The starting design was a 63-residue helical minibinder that rested its first and third helices against the target, a DUF5680 domain-containing protein from unclassified Bdellovibrionales.

Target sequence: MENLEKFIIKAKANGWVGAMPGGKKIGPSRLGSYDVTFEEGDFFYQDSFVGISDFCGQEHICFKNDPIWSQAYYGYTVRPDLFNGPRTVEVLRSALSAMYREGRFLGNFEFRYQECKYKDVNSGNYKKFQGKEEIFLENTLVYELQYFGGLVRK

Starting binder: SMDSFRHMFRLLERRIRRYEEDGGSEEDYQKVLALREIVRDALENGDESVEDEVFYEFMFLAG

This is the structural model for those sequences.
């Protein structure tokens, strides 16, 4: 098996962030969920979440049908009077695309998009990690998400 | 919220201008046009009932 870390980054870039059909929308895997999959070779990726502007979900990867990696997350709009889901998606797509083009999904990262700043601070590596992403509208926190994940074993 | 629909409308209009200027997949262009009209209709009628479905499609924009 030649590179789980490279596949994680490719799958994340081809999920909802890709804005194009690199990933595949599928029917819900849980009541009320939204699901996207991506496959290449023996690797399978699925992202499944509930909620829209405030949301909770997880990603997992299988190799030859065995689960080997997962990530969970919860994100929400901190200031719904100033910010909303579509603005969050606009900023995240731009910031995350830039990060994935650098060939990574971890490591501290900042990105400016118009009057917004995206900030991601994390620790660990693809085997075991945790972090938080934030969006600031000028100097006001308007969105945050916490995440963690890593390898899973039987 | 109507603010979410207004923001989506603005971004869809921007995407439509990019397709018209630079070209691209006709299928993707038609999907963006169709979604823009759904958002326009929701704004005109003050109807938020379709917001979740529209936003989910907006996230994928051309897919």

Binder helix 1 lay along the target helix carrying Pro86, Arg87 and Glu90. Helix 3 presented aromatic side chains and a methionine to the target's Trp16, Lys25, Tyr34, Phe49 and Val89. All structures and binding outcomes here were computed, not measured. Each variant was compared with the parent, the best design up to that point.

## Ala62Ile

The binder's Ala62, in the C-terminal loop, had no steady target contact. Replacing it with isoleucine left predicted affinity about the same, and the parent was retained. Ile62 only grazed target Arg93, while binder Phe60 lost contact with target Trp16, so the extra bulk apparently bought little.

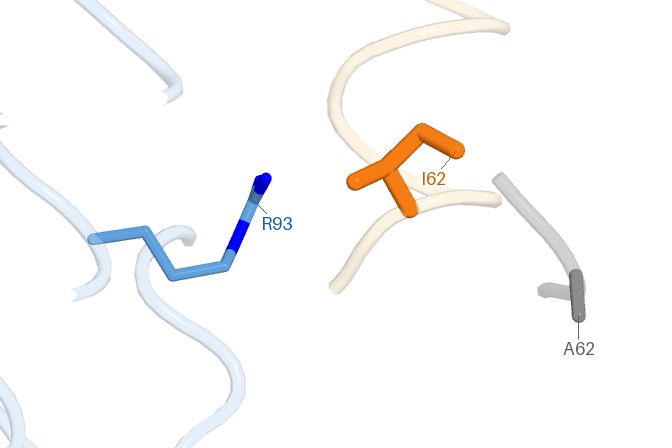
Ala62Ile near target Arg93, with the old binder laid onto the new pose, the old side chain gray, the new one orange and target residues blue. Here and below, any dashes link polar atoms that lie close in one sampled model; the discussion ignores those that don't recur across predictions.

## His7Gln

His7, on binder helix 1, packed against target Pro86 and Arg87 and hydrogen-bonded to Glu90. The His7Gln variant was predicted to be the weaker binder and was dropped. Glutamine kept the packing but lost the hydrogen bond, probably without offering anything in exchange.

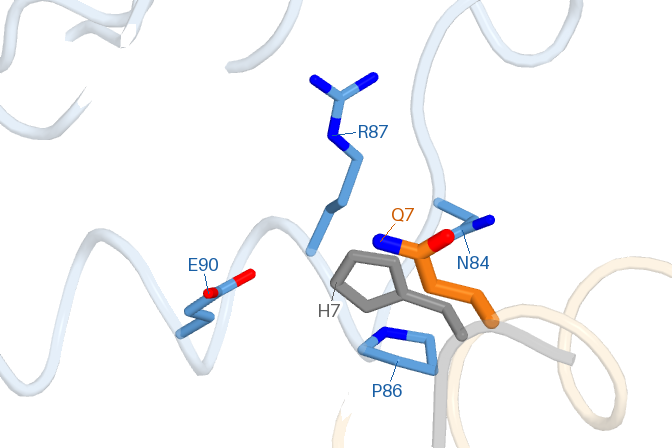
His7Gln with target Asn84, Pro86, Arg87 and Glu90.

## Asp3Tyr

Asp3, near the start of binder helix 1, only brushed target Asn84. Relative to the parent, Asp3Tyr made the modelled interaction much weaker and was rejected. The variant could not be placed confidently on the target, a result that so faint an original contact did not explain.

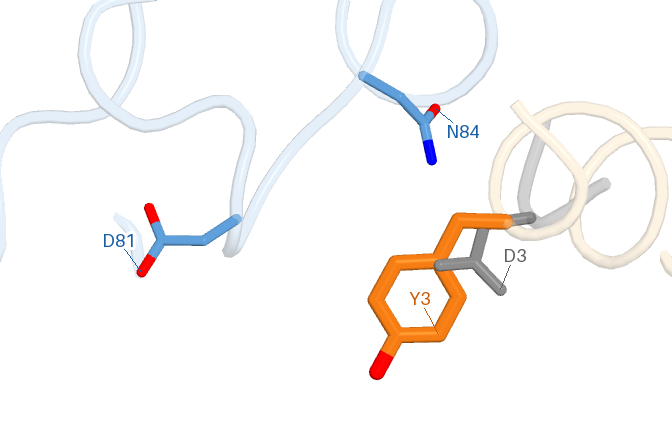
Asp3Tyr with target Asp81 and Asn84.

## Met8Tyr and Met59Ala

Binder Met8 touched target Pro86. Met59, on helix 3, nestled against target Trp16, Phe49 and Val89, with a backbone hydrogen bond to Arg93. The predicted effect of Met8Tyr with Met59Ala was strongly unfavorable, and neither was kept. No reliable pose emerged. Alanine may have left a hydrophobic gap, or tyrosine may have crowded the proline.

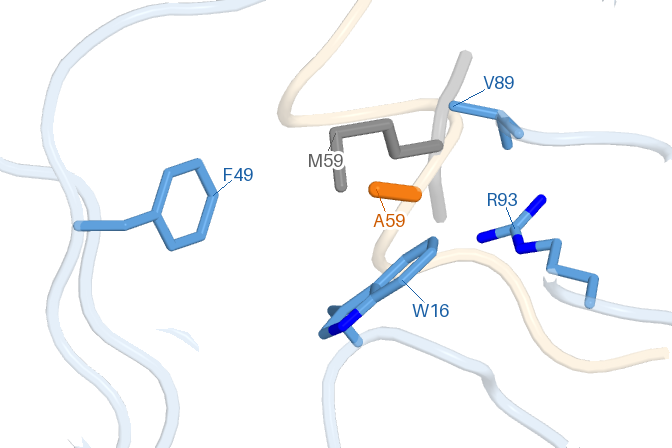
Met59Ala with target Trp16, Phe49, Val89 and Arg93.

## Asp3His

Binder Asp3, at the fringe of target Asn84, was next replaced with histidine. This sharply lowered predicted affinity, so aspartate stayed. The binding pose was again uncertain. A negative side chain often stabilizes a helix's first turn, a role neither histidine nor tyrosine would fill.

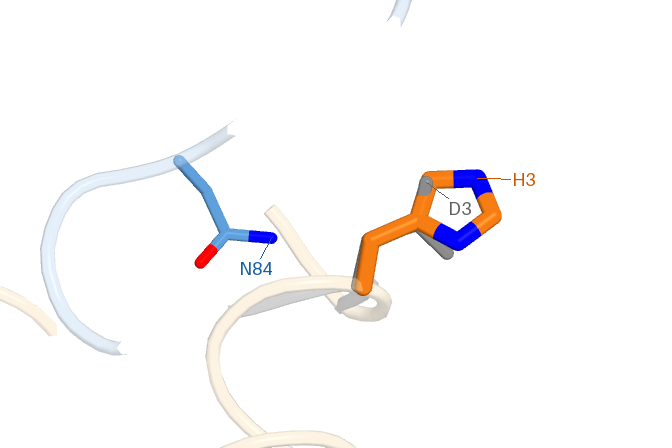
Asp3His beside target Asn84.

## His7Tyr and Tyr56Trp

Binder His7 bonded to target Glu90, while Tyr56 on helix 3 lay against target Lys25, Tyr34 and Phe49. The variant carrying His7Tyr and Tyr56Trp was predicted to bind about as well as the parent, which stayed. Tyr7 preserved histidine's contacts, and Trp56 added target Asp35. Both replacements may have been neutral, or their effects may have cancelled.

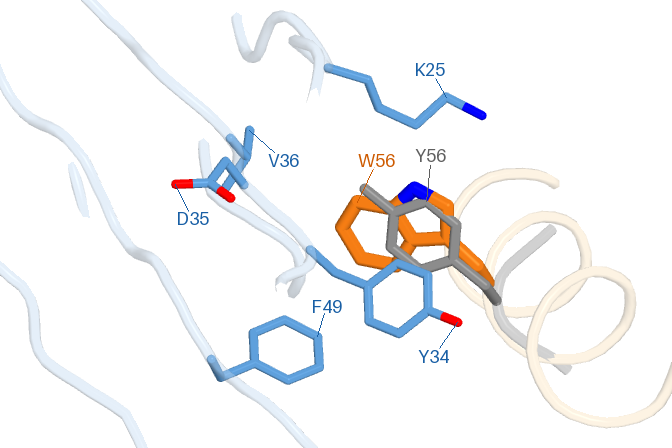
Tyr56Trp with target Lys25, Tyr34, Asp35, Val36 and Phe49.

## Asp52His and Tyr56Trp

Binder Asp52, on helix 3, touched the target's Ile52, and Tyr56 still lay against target Lys25, Tyr34 and Phe49. Together, Asp52His and Tyr56Trp strengthened the modelled interaction, and this variant became the parent.

His52 packed against target Gly32 and Tyr34 and formed hydrogen bonds with Tyr34, including a backbone bond. Trp56 extended to target Asp35 and Val36, and binder Phe55 picked up Tyr34, though some packing against target Gly85 and Trp16 was lost. The rings probably gripped the target strand better, but neither replacement was tested alone.

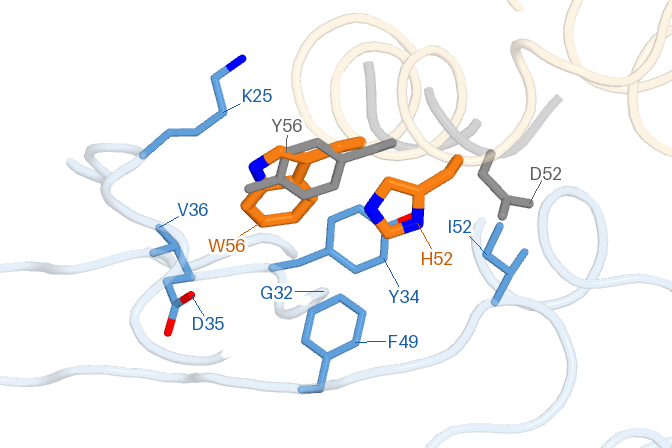
Asp52His and Tyr56Trp with target Lys25, Gly32, Tyr34, Asp35, Val36, Phe49 and Ile52.

## Met8Ile and Phe60Met

Binder Met8 rested on target Pro86, and Phe60, on helix 3, on target Lys25 and Val36. The computed effect of Met8Ile with Phe60Met on binding was very unfavorable, and both were discarded. Ile8 still touched Pro86, but Met60 lost Val36. Binder His52 also lost its backbone bond to Tyr34, and Trp56 its contact with Phe49, suggesting that helix 3 had loosened.

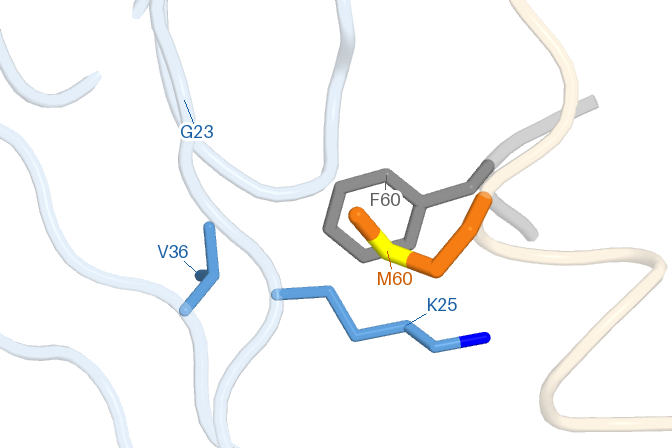
Phe60Met with target Gly23, Lys25 and Val36.

## Leu11Ile

Leu11, on binder helix 1, packed against target Glu90. Leu11Ile lowered predicted affinity, and the parent stood. Isoleucine kept that contact, but binder Arg14 lost a hydrogen bond to target Tyr113. In this setting, branching closer to the backbone may have nudged the helix without adding packing.

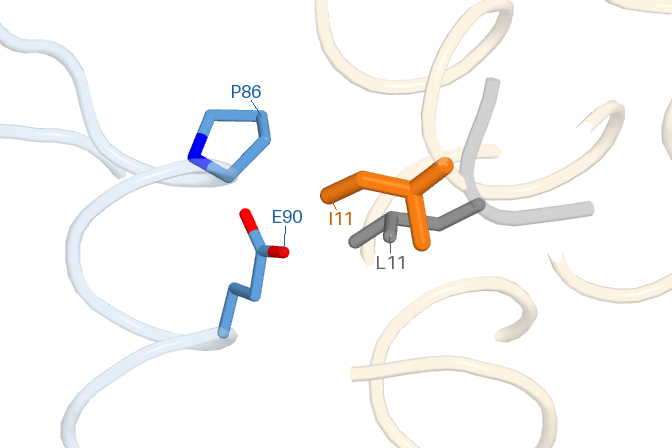
Leu11Ile with target Pro86 and Glu90.

## Ser4Asn

Ser4, early in binder helix 1, touched target Pro86. The Ser4Asn variant was predicted to be the stronger binder and became the parent. Asparagine kept the proline contact and added a hydrogen bond to target Ser53, probably because its amide reached farther than serine's hydroxyl.

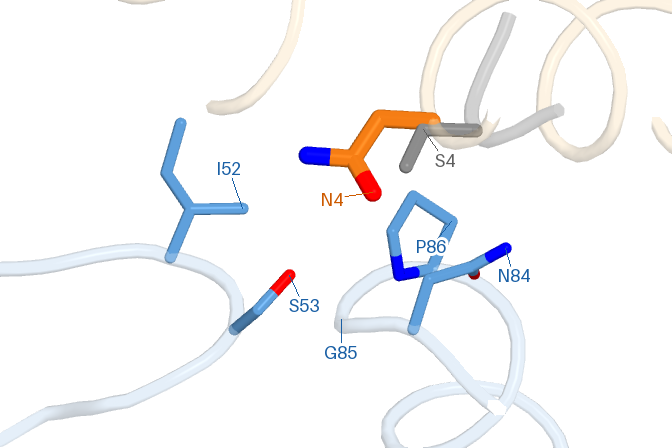
Ser4Asn with target Ile52, Ser53, Asn84, Gly85 and Pro86.

## His52Ile

Binder His52 now hydrogen-bonded to the backbone of target Gly32 and both packed against and bonded to Tyr34. His52Ile made the predicted interaction far weaker and was rejected. The variant had no dependable pose. Isoleucine's side chain cannot hydrogen-bond, so it probably could not anchor this spot as histidine had.

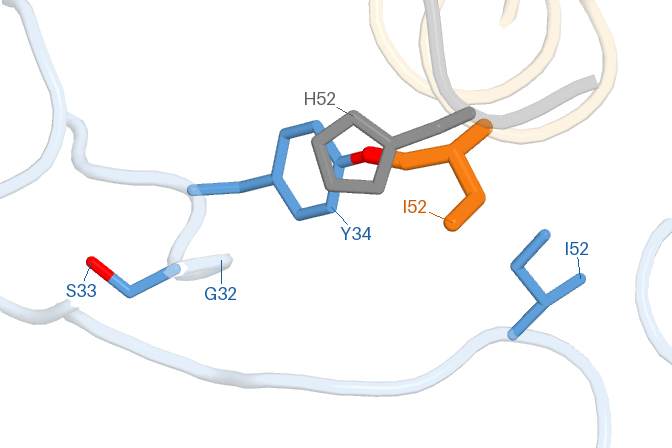
His52Ile with the target's Gly32, Ser33, Tyr34 and Ile52.

## Asn4Gln and Phe55Trp

Binder Asn4 bonded to target Ser53, while Phe55 on helix 3 sat among target Tyr34, Ile52, Pro86 and Val89. The modelled effect of Asn4Gln with Phe55Trp was strongly unfavorable, leaving the parent in place. Both kept their contacts, with Gln4 adding target Asn84 and Trp55 adding Gly85. However, binder His52 lost its backbone bonds with Gly32 and Tyr34, perhaps because the larger side chains displaced helix 3.

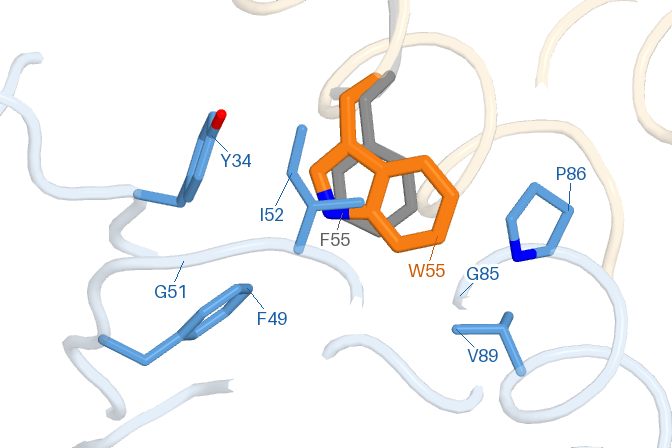
Phe55Trp with target Tyr34, Phe49, Gly51, Ile52, Gly85, Pro86 and Val89.

## Asp3Pro and His52Phe

Binder Asp3 skimmed target Asn84, and His52 bonded to target Gly32 and Tyr34. Asp3Pro with His52Phe greatly reduced predicted affinity, and neither was carried forward. The pose was unreliable. Phenylalanine offered a ring without histidine's polar nitrogens, but losing the aspartate could also have been responsible.

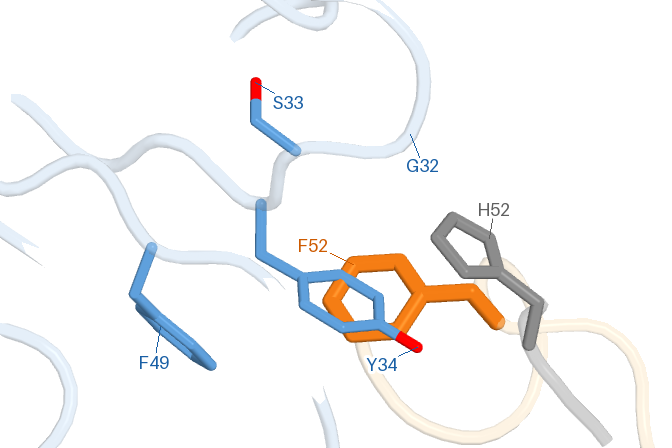
His52Phe with target Gly32, Ser33, Tyr34 and Phe49, with the variant laid onto the earlier design's pose.

## His7Leu and Glu57Asp

Binder His7 hydrogen-bonded to target Glu90, and Glu57 on helix 3 formed a salt bridge with target Lys25. The variant with His7Leu and Glu57Asp was predicted to be a much weaker binder and was dropped. No convincing pose was found. Leucine may have suited its charged surroundings poorly, or the shorter aspartate may have fallen short of the lysine.

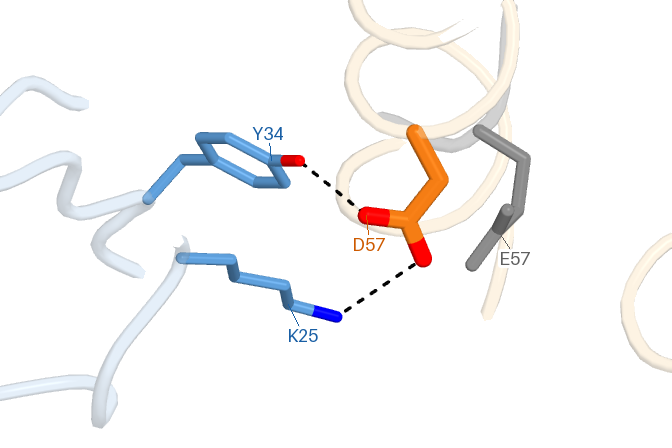
Glu57Asp with target Lys25 and Tyr34.

## His7Glu and Ala62Val

Binder His7 still contacted target Pro86, Arg87 and Glu90, while Ala62 now grazed target Arg93. His7Glu with Ala62Val made the computed interaction stronger, giving a new parent.

Glu7 gave up the Glu90 bond but packed against target Asn84, Pro86 and Arg87. Val62 packed against Glu90 and made a backbone bond to Arg93, while binder Met59 lost its own. Binder Leu11 gained Pro86 and Arg87. Unlike glutamine, glutamate may have repaid the lost bond by easing repulsion between target Arg87 and binder Arg10, now close together. Its share could not be separated from valine's.

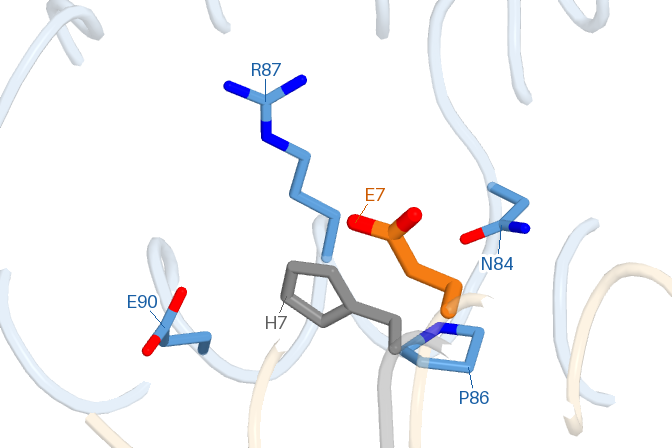
His7Glu with target Asn84, Pro86, Arg87 and Glu90.

## Asp3Ser and Glu51Tyr

Binder Asp3 now made a backbone hydrogen bond to target Asn84, and Glu51 on helix 3 touched target Ile52. The predicted effect of Asp3Ser with Glu51Tyr was highly unfavorable, so both were discarded. Tyr51 kept its contact, but Ser3 had no steady one. The binder also lost links from Asn4 to target Ser53, Arg14 to Glu115 and Phe55 to Pro86, suggesting a wider shift.

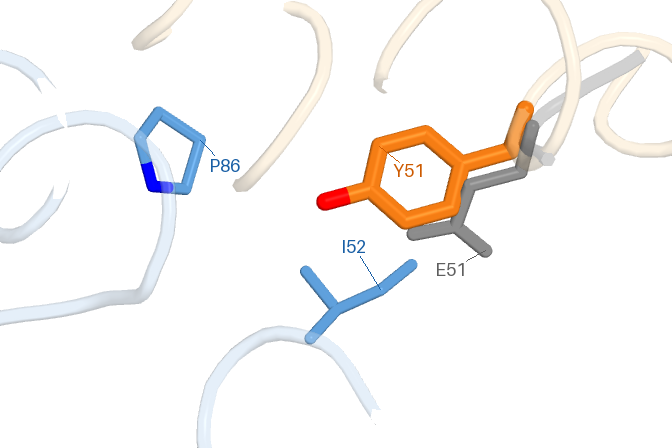
Glu51Tyr with target Ile52 and Pro86.

## Leu11Ile on a different parent

Binder Leu11 now lay against target Pro86 and Arg87. Here Leu11Ile raised predicted affinity and was kept. Isoleucine held both contacts and added target Glu90, although binder Arg14 lost its salt bridge to Glu115. The intervening replacements had probably repositioned the helix so that the branched side chain fitted. A replacement rejected on one parent can therefore merit retesting on another.

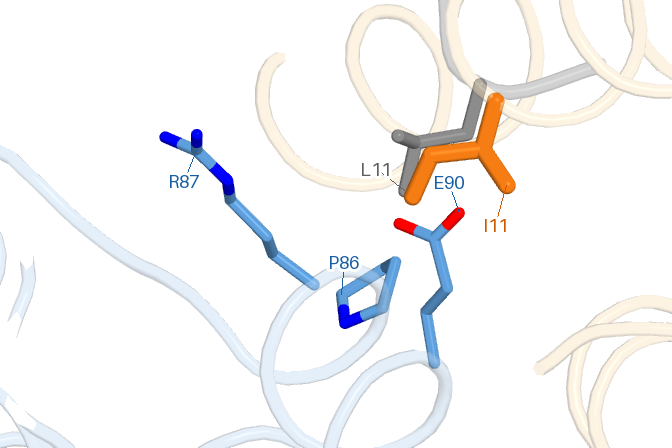
Leu11Ile with target Pro86, Arg87 and Glu90.

## Asp3Asn and Glu51Thr

Binder Asp3 bonded through the backbone to target Asn84, and Glu51 rested on target Ile52. The variant with Asp3Asn and Glu51Thr was predicted to be the weaker binder and was not adopted. Asn3 only brushed Asn84, and Thr51 only grazed target Tyr34 and Ile52. A new bond from binder Asn4 to Asn84 apparently did not compensate.

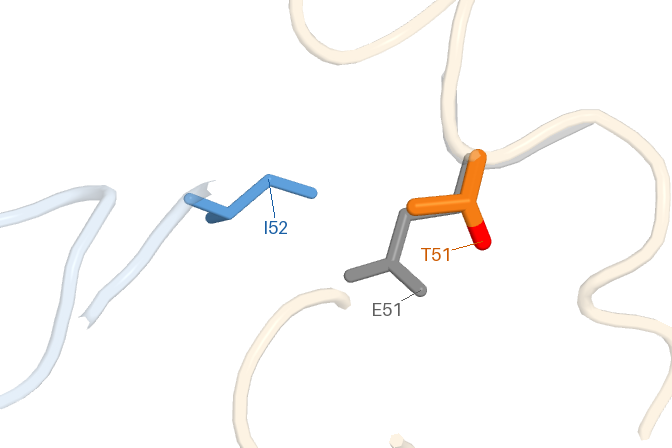
Glu51Thr beside target Ile52.

## What the predictions favor

The best design carried Ser4Asn, His7Glu, Leu11Ile, Asp52His, Tyr56Trp and Ala62Val. It had a confidently modelled interface and was predicted to bind far better than the starting design.

Final binder: SMDNFREMFRILERRIRRYEEDGGSEEDYQKVLALREIVRDALENGDESVEHEVFWEFMFLVG

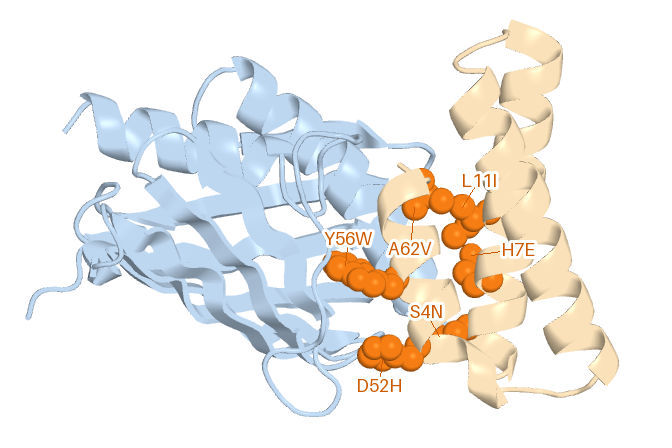
The final complex, with the target pale blue, the binder pale orange and side chains that differ from the start as orange spheres.

On binder helix 3, the predictions favor a hydrogen-bonding ring, His52, beside target Tyr34, together with a broad aromatic, Trp56, spanning target Trp16, Lys25 and the Tyr34 strand. Phe55, Met59 and Phe60 supply the surrounding hydrophobic packing, and Val62 meets target Glu90 and Arg93.

On helix 1, they favor aspartate at position 3 by target Asn84, a small amide at 4, and Met8 against target Pro86. Glu7 suits target Arg87, Ile11 helps once those surroundings are in place, and Arg14 pairs with target Glu90.

The models argue against replacing binder Asp3 or putting a nonpolar side chain at 52. On the less certain evidence of paired replacements, they also discourage changing Met8 or Glu51, enlarging Phe55, and shrinking Glu57, Met59 or Phe60.